# Nanobody design review: a DUF2524 family protein

The target was a DUF2524 family protein from Bacillaceae.

Target sequence: MDKDEQAHKEFLEEQLQWCKEQDCVLAEIEIKLHEMKKIAQYALNHELTAIEIEQFNAQLNELKVEVHFLEKQLHSVVH

Starting nanobody, numbered sequentially along the chain: QVQLVESGGGLVQAGGSLRLSCAASGFISSIKIMAWYRQAPGKQRELVAAINRGDITAYADFVKGRFTISRGNAKNTVYLQMNSLSVEDTAVYYCATHSGPTLNTETAYWGQGTQVTVSS

Every structure and binding outcome described here came from prediction, and none was measured.

## CDR3 and the target's glutamates

Step 1 made two swaps in CDR3, L103I/T105K. L103 lay against target E66 and formed a backbone hydrogen bond with it, while T105 only grazed target E62. The pair was predicted to bind about as well as the starting design, which remained the parent. I103 kept the contact with E66 but lost the hydrogen bond, and K105 formed a salt bridge with E62. A gain and a loss may have cancelled, or both may have mattered little.

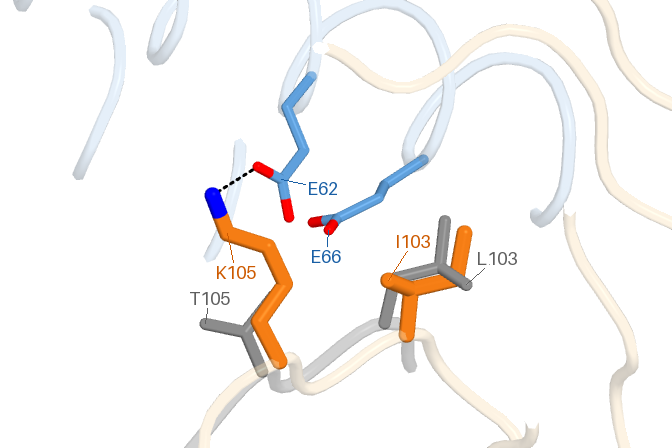
L103I/T105K beside target E62 and E66, with old side chains in gray, new ones in orange and target residues in blue. Throughout, dashed lines are the polar contacts of just the one model drawn; only those that persist from model to model count as bonds in the text.

Step 2 tried T102P, at a CDR3 threonine in marginal contact with target E28, K32 and E66. The swap was expected to reduce affinity and was dropped. The variant could not be placed reliably on the target. Proline restricts the backbone and removes an amide hydrogen, either of which could have disturbed the loop.

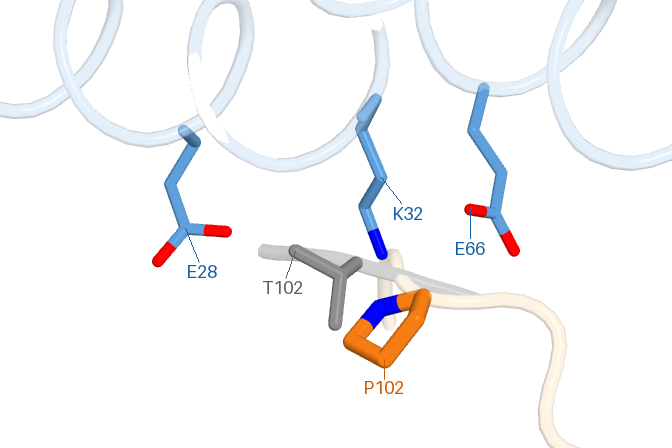
T102P with target E28, K32 and E66.

In step 3, L103I was made alone, again replacing the leucine that met target E66. The prediction was essentially unchanged, and the parent stayed. Isoleucine still rested on E66 without the backbone hydrogen bond, suggesting that this bond contributed little.

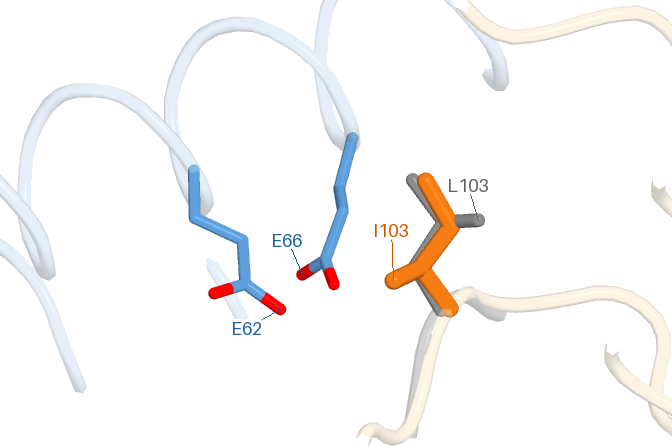
L103I with target E62 and E66.

Step 4, T105Y, put an aromatic ring where threonine had brushed target E62. It came out level in the prediction and was not kept. Tyrosine made no more than a glancing contact with E62, so its extra surface apparently went unused.

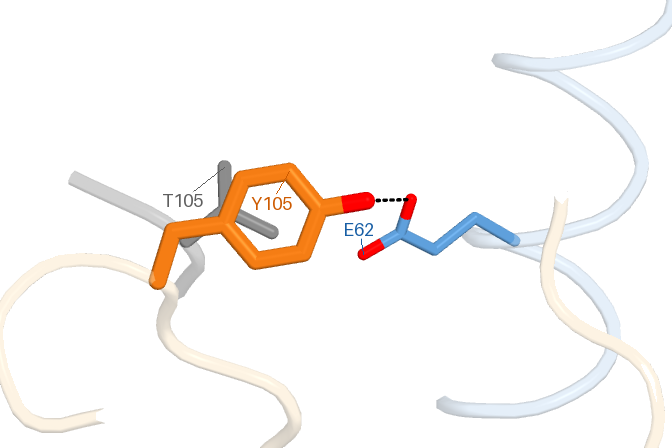
T105Y beside target E62.

## CDR2 and CDR3 around target F69

Step 5 introduced N52W in CDR2, where the asparagine sat against target F69. This variant was predicted to bind worse, so N52 stayed. No dependable bound arrangement emerged. Tryptophan can pair well with phenylalanine, but there may have been too little room for it here.

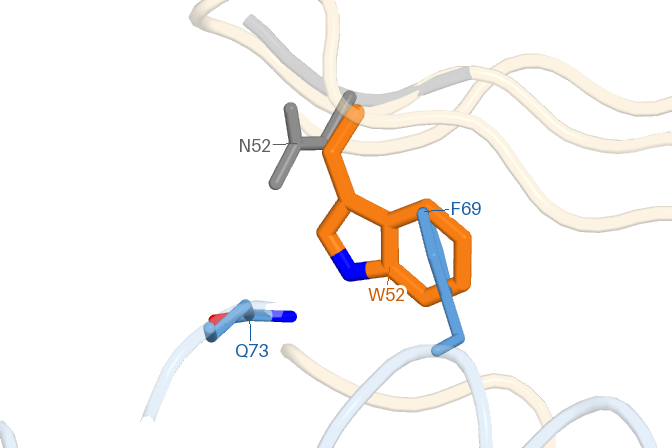
N52W laid onto the parent's pose, with target F69 and Q73.

Step 6 combined Y59F/L103F. Y59 in CDR2 scarcely reached target V65, and L103 had its contact and backbone hydrogen bond with target E66. Predicted binding stayed about the same, and neither swap was retained. F59 remained at the fringe of V65, while F103 preserved both interactions with E66 and also reached target F69. Position 103 seemed to accept a larger hydrophobic group, with no evident benefit in this pairing.

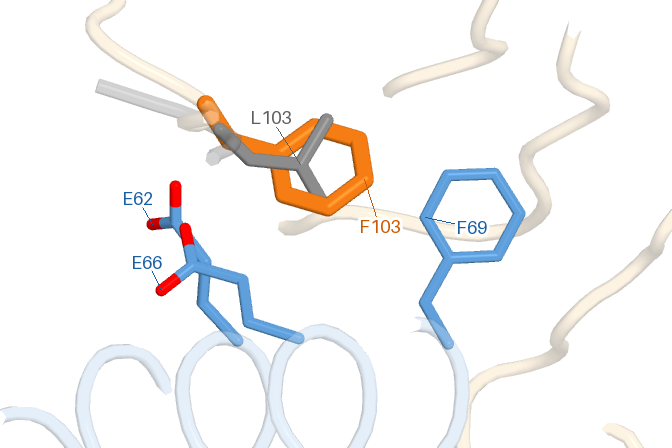
L103F with target E62, E66 and F69.

Step 7 was T102Y, at the threonine lying loosely beside target E28, K32 and E66. It came out neither ahead nor behind in the prediction and was set aside. Its placement was uncertain, so no new contacts could be assigned. The tolerance of tyrosine tentatively suggested that proline's problem had been backbone geometry and not bulk.

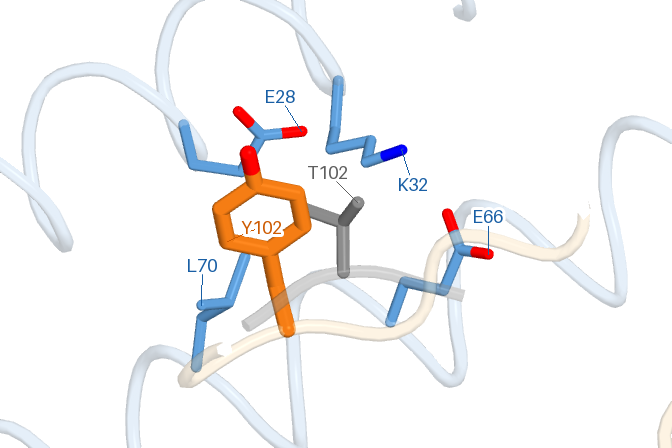
T102Y with target E28, K32, E66 and L70.

Step 8 made I51Y, at a CDR2 residue that only skimmed target F69. Expected affinity was little changed, and the parent was kept. Tyrosine was just as peripheral to F69, but contacts shifted elsewhere. Binder K32 gained a salt bridge with target E21, binder I56 reached target S76, and binder P101 met target C24. Meanwhile, binder Q44 left target Q55, and L103 lost both interactions with target E66. These changes may have offset one another.

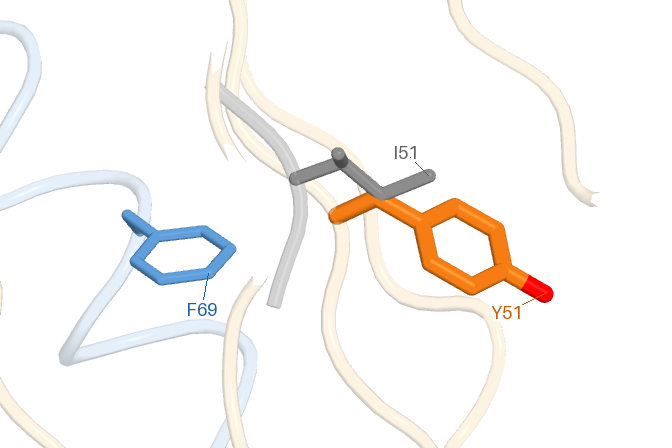
I51Y beside target F69.

In step 9, A58H enlarged a CDR2 alanine that rested on target F69. The variant fell behind in the prediction and was discarded. It had no trustworthy pose, but a plausible reading was that a methyl group fitted against F69 where a larger, more polar ring could not.

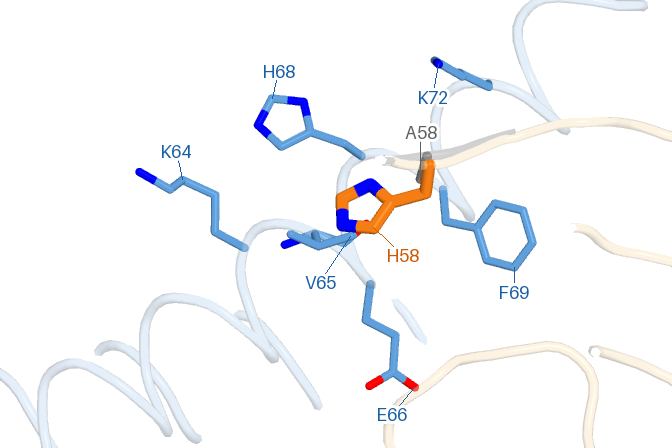
A58H laid onto the parent's pose, with target K64, V65, E66, H68, F69 and K72.

Step 10 paired Y59D/T102S. Both old residues made only faint contacts, Y59 with target V65 and T102 with target E28, K32 and E66. The pair was predicted to bind better and became the parent. D59 still hardly touched V65, whereas S102 settled against E28 and hydrogen-bonded to it. Binder P101 gained contact with target C24 and a backbone hydrogen bond to target Q73. L103 reached target F69 but lost its hydrogen bond to E66, and binder Q44 left target Q55. Serine, lacking threonine's methyl group, may have brought its hydroxyl to the carboxylate more easily, though this step alone could not divide the credit.

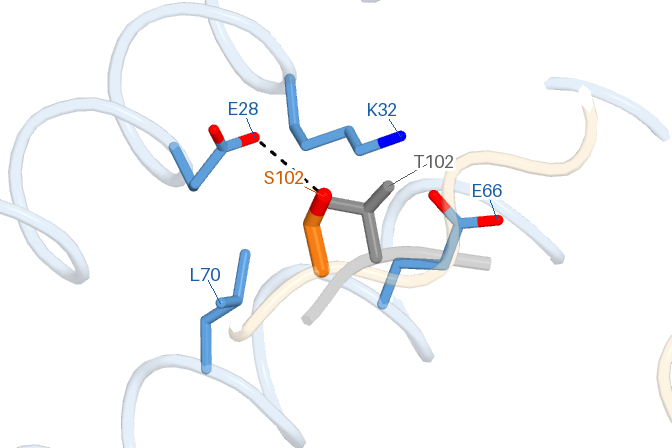
T102S with target E28, K32, E66 and L70.

## Hydrophobic side chains across the CDRs

Step 11 applied I51M to the new parent, changing the CDR2 isoleucine at the edge of target F69. The swap was expected to reduce affinity and was not carried forward. Its pose was unresolved, and the contacts did not explain why methionine fared poorly when tyrosine had been tolerated in the earlier parent.

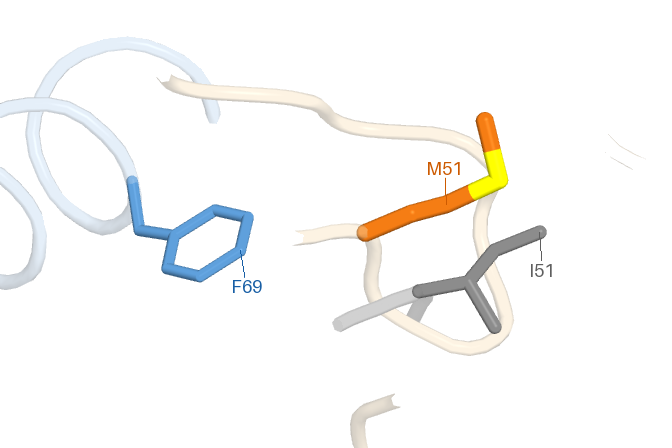
I51M beside target F69.

Step 12, L103E, replaced the leucine that now lay against both target E66 and F69. The variant was predicted to bind far worse, and leucine stayed. No reliable complex was obtained. A carboxylate would probably be repelled by E66 and make a poor partner for the F69 ring, consistent with the earlier tolerance of the hydrophobic isoleucine and phenylalanine.

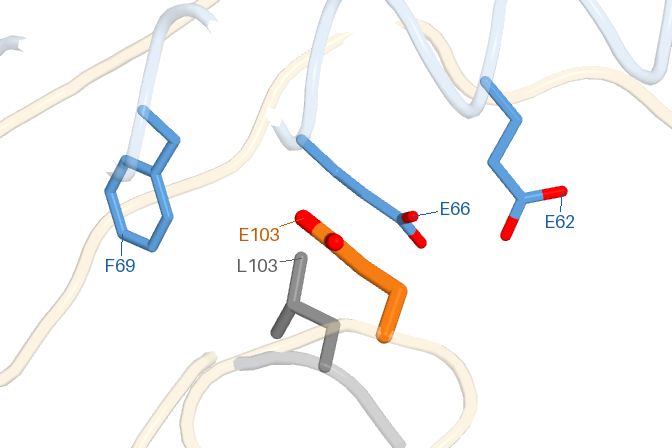
L103E with target E62, E66 and F69.

Step 13 brought in two phenylalanines, I33F/P101F. I33 in CDR1 touched target F69, while P101 in CDR3 rested on target C24 and V25 and made a backbone hydrogen bond to target Q73. The pair came out behind in the prediction and was dropped. Its binding geometry was uncertain. Either ring could have crowded the interface, or losing proline could have loosened CDR3, but neither swap was tested alone.

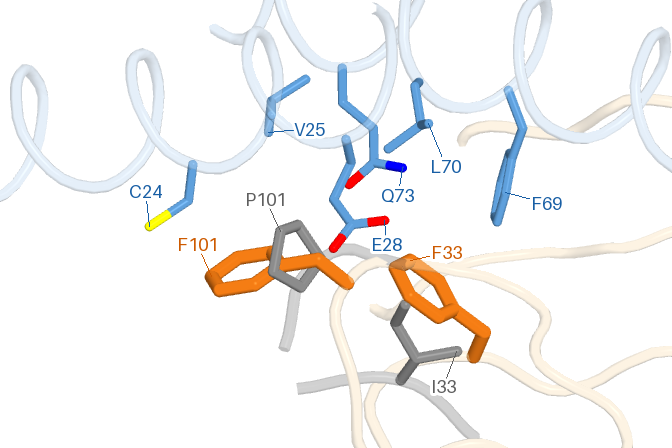
I33F/P101F with target C24, V25, E28, F69, L70 and Q73.

In step 14, I56K changed a CDR2 isoleucine nestled among target F69, K72 and S76. A large loss of affinity was predicted, so the parent stood. The variant could not be positioned with confidence. Lysine likely gave up a compact hydrophobic contact while bringing a positive charge close to K72.

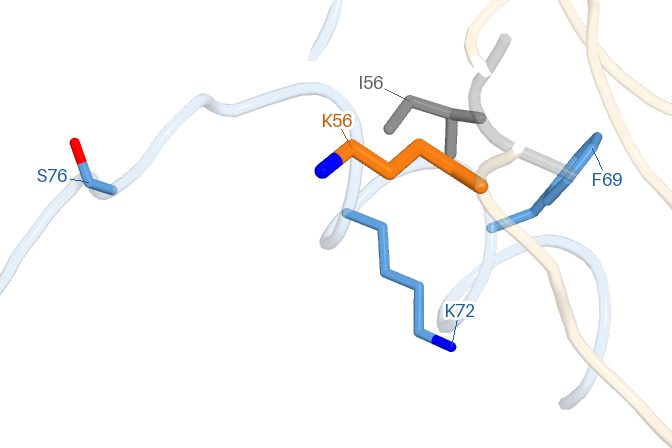
I56K with target F69, K72 and S76.

## Polar positions in CDR3 and CDR2

Step 15 made T105K alone, at a threonine that had no consistent target contact in this parent. The swap was expected to enhance affinity and was carried forward. K105 formed a salt bridge with target E62, the likely source of the gain. The same bridge had brought no net benefit in step 1, alongside I103 and before Y59D/T102S, so its value seemed to depend on the surrounding sequence.

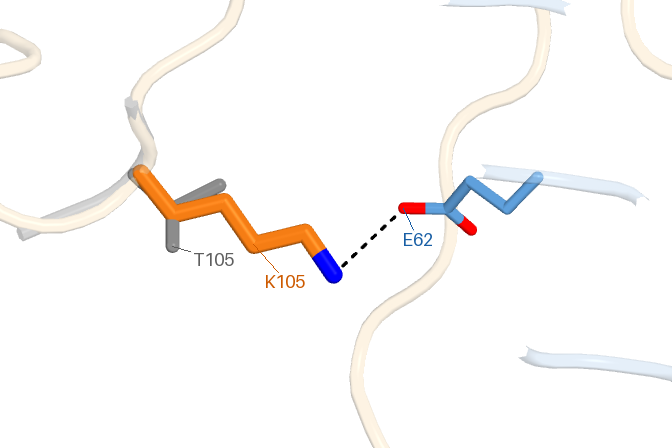
T105K beside target E62.

Step 16, S102T, restored threonine where serine touched and hydrogen-bonded to target E28. The reversion was predicted to bind worse, and S102 was retained. Threonine still lay against E28 but made no hydrogen bond, and a contact gained between binder L47 and target V65 evidently did not compensate. This isolated serine's advantage and pointed to its hydrogen bond as the probable cause.

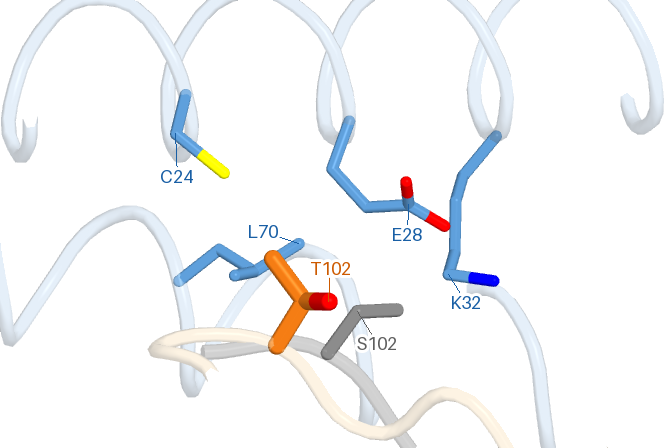
S102T with target C24, E28, K32 and L70.

Step 17, D59Y, returned tyrosine to the CDR2 position where aspartate only grazed target V65. It came out ahead in the prediction and became the parent. Y59 was no more engaged with V65, but binder N104 gained a hydrogen bond to target K32, while binder A50 lost contact with target F69. The local contacts did not explain the gain, which may have been indirect. Together with step 16, the result suggested that T102S had driven step 10 despite Y59D.

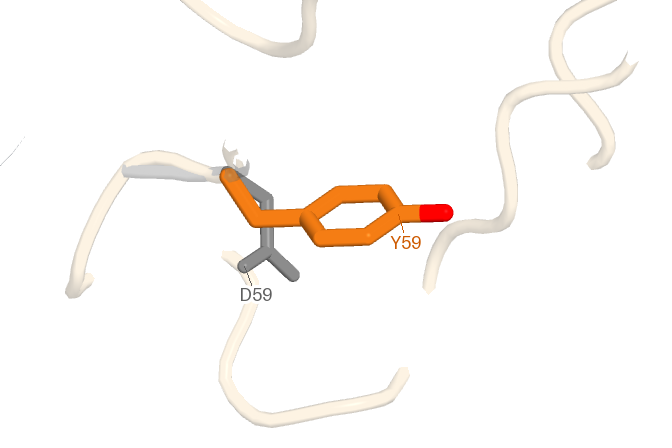
D59Y, with no target residue near enough to be drawn.

## The interface as a whole

The best design came from step 17. It differed from the start only by T102S/T105K and was predicted to bind far better, although confidence in its modelled interface was moderate.

Final sequence: QVQLVESGGGLVQAGGSLRLSCAASGFISSIKIMAWYRQAPGKQRELVAAINRGDITAYADFVKGRFTISRGNAKNTVYLQMNSLSVEDTAVYYCATHSGPSLNKETAYWGQGTQVTVSS

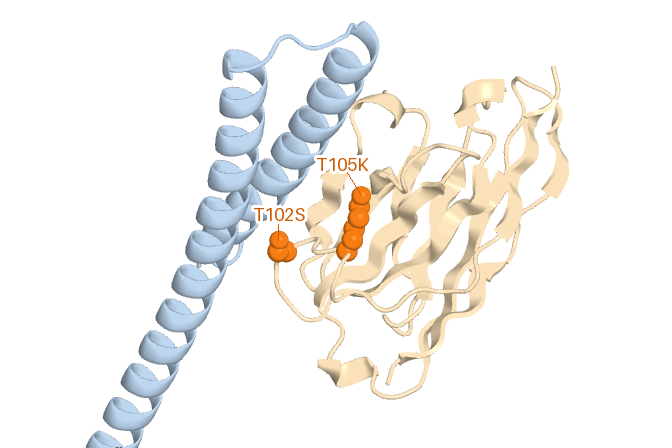
The whole final complex, with the target in pale blue, the binder in pale orange and side chains that differ from the start as orange spheres.

The predictions favored a hydrophobic cluster around target F69, supplied by binder I33, I56, A58 and L103. I56 also touched target K72, Q73 and S76, and neighboring T57 made a backbone hydrogen bond to K72. Position 56 did better with isoleucine than lysine, and position 58 with small alanine than histidine. Position 103 accepted leucine, isoleucine or phenylalanine. Binder P101 covered a second nonpolar patch, target C24, V25 and L70, while its backbone bonded to Q73.

Around these patches, the predictions favored matched polar partners: a small hydroxyl side chain at 102 for target E28 and, with that serine present, a lysine at 105 for target E62. Binder N104 added a hydrogen bond to target K32, and framework L47 made a backbone hydrogen bond to E62. Tyrosine was preferred to aspartate at 59 despite making little direct contact.

The predictions most strongly disfavored replacing a hydrophobic contact near F69 with a charge beside a like charge on the target, as in L103E and I56K. They also went against added bulk in N52W and A58H, proline at 102, methionine at 51 and the I33F/P101F pair.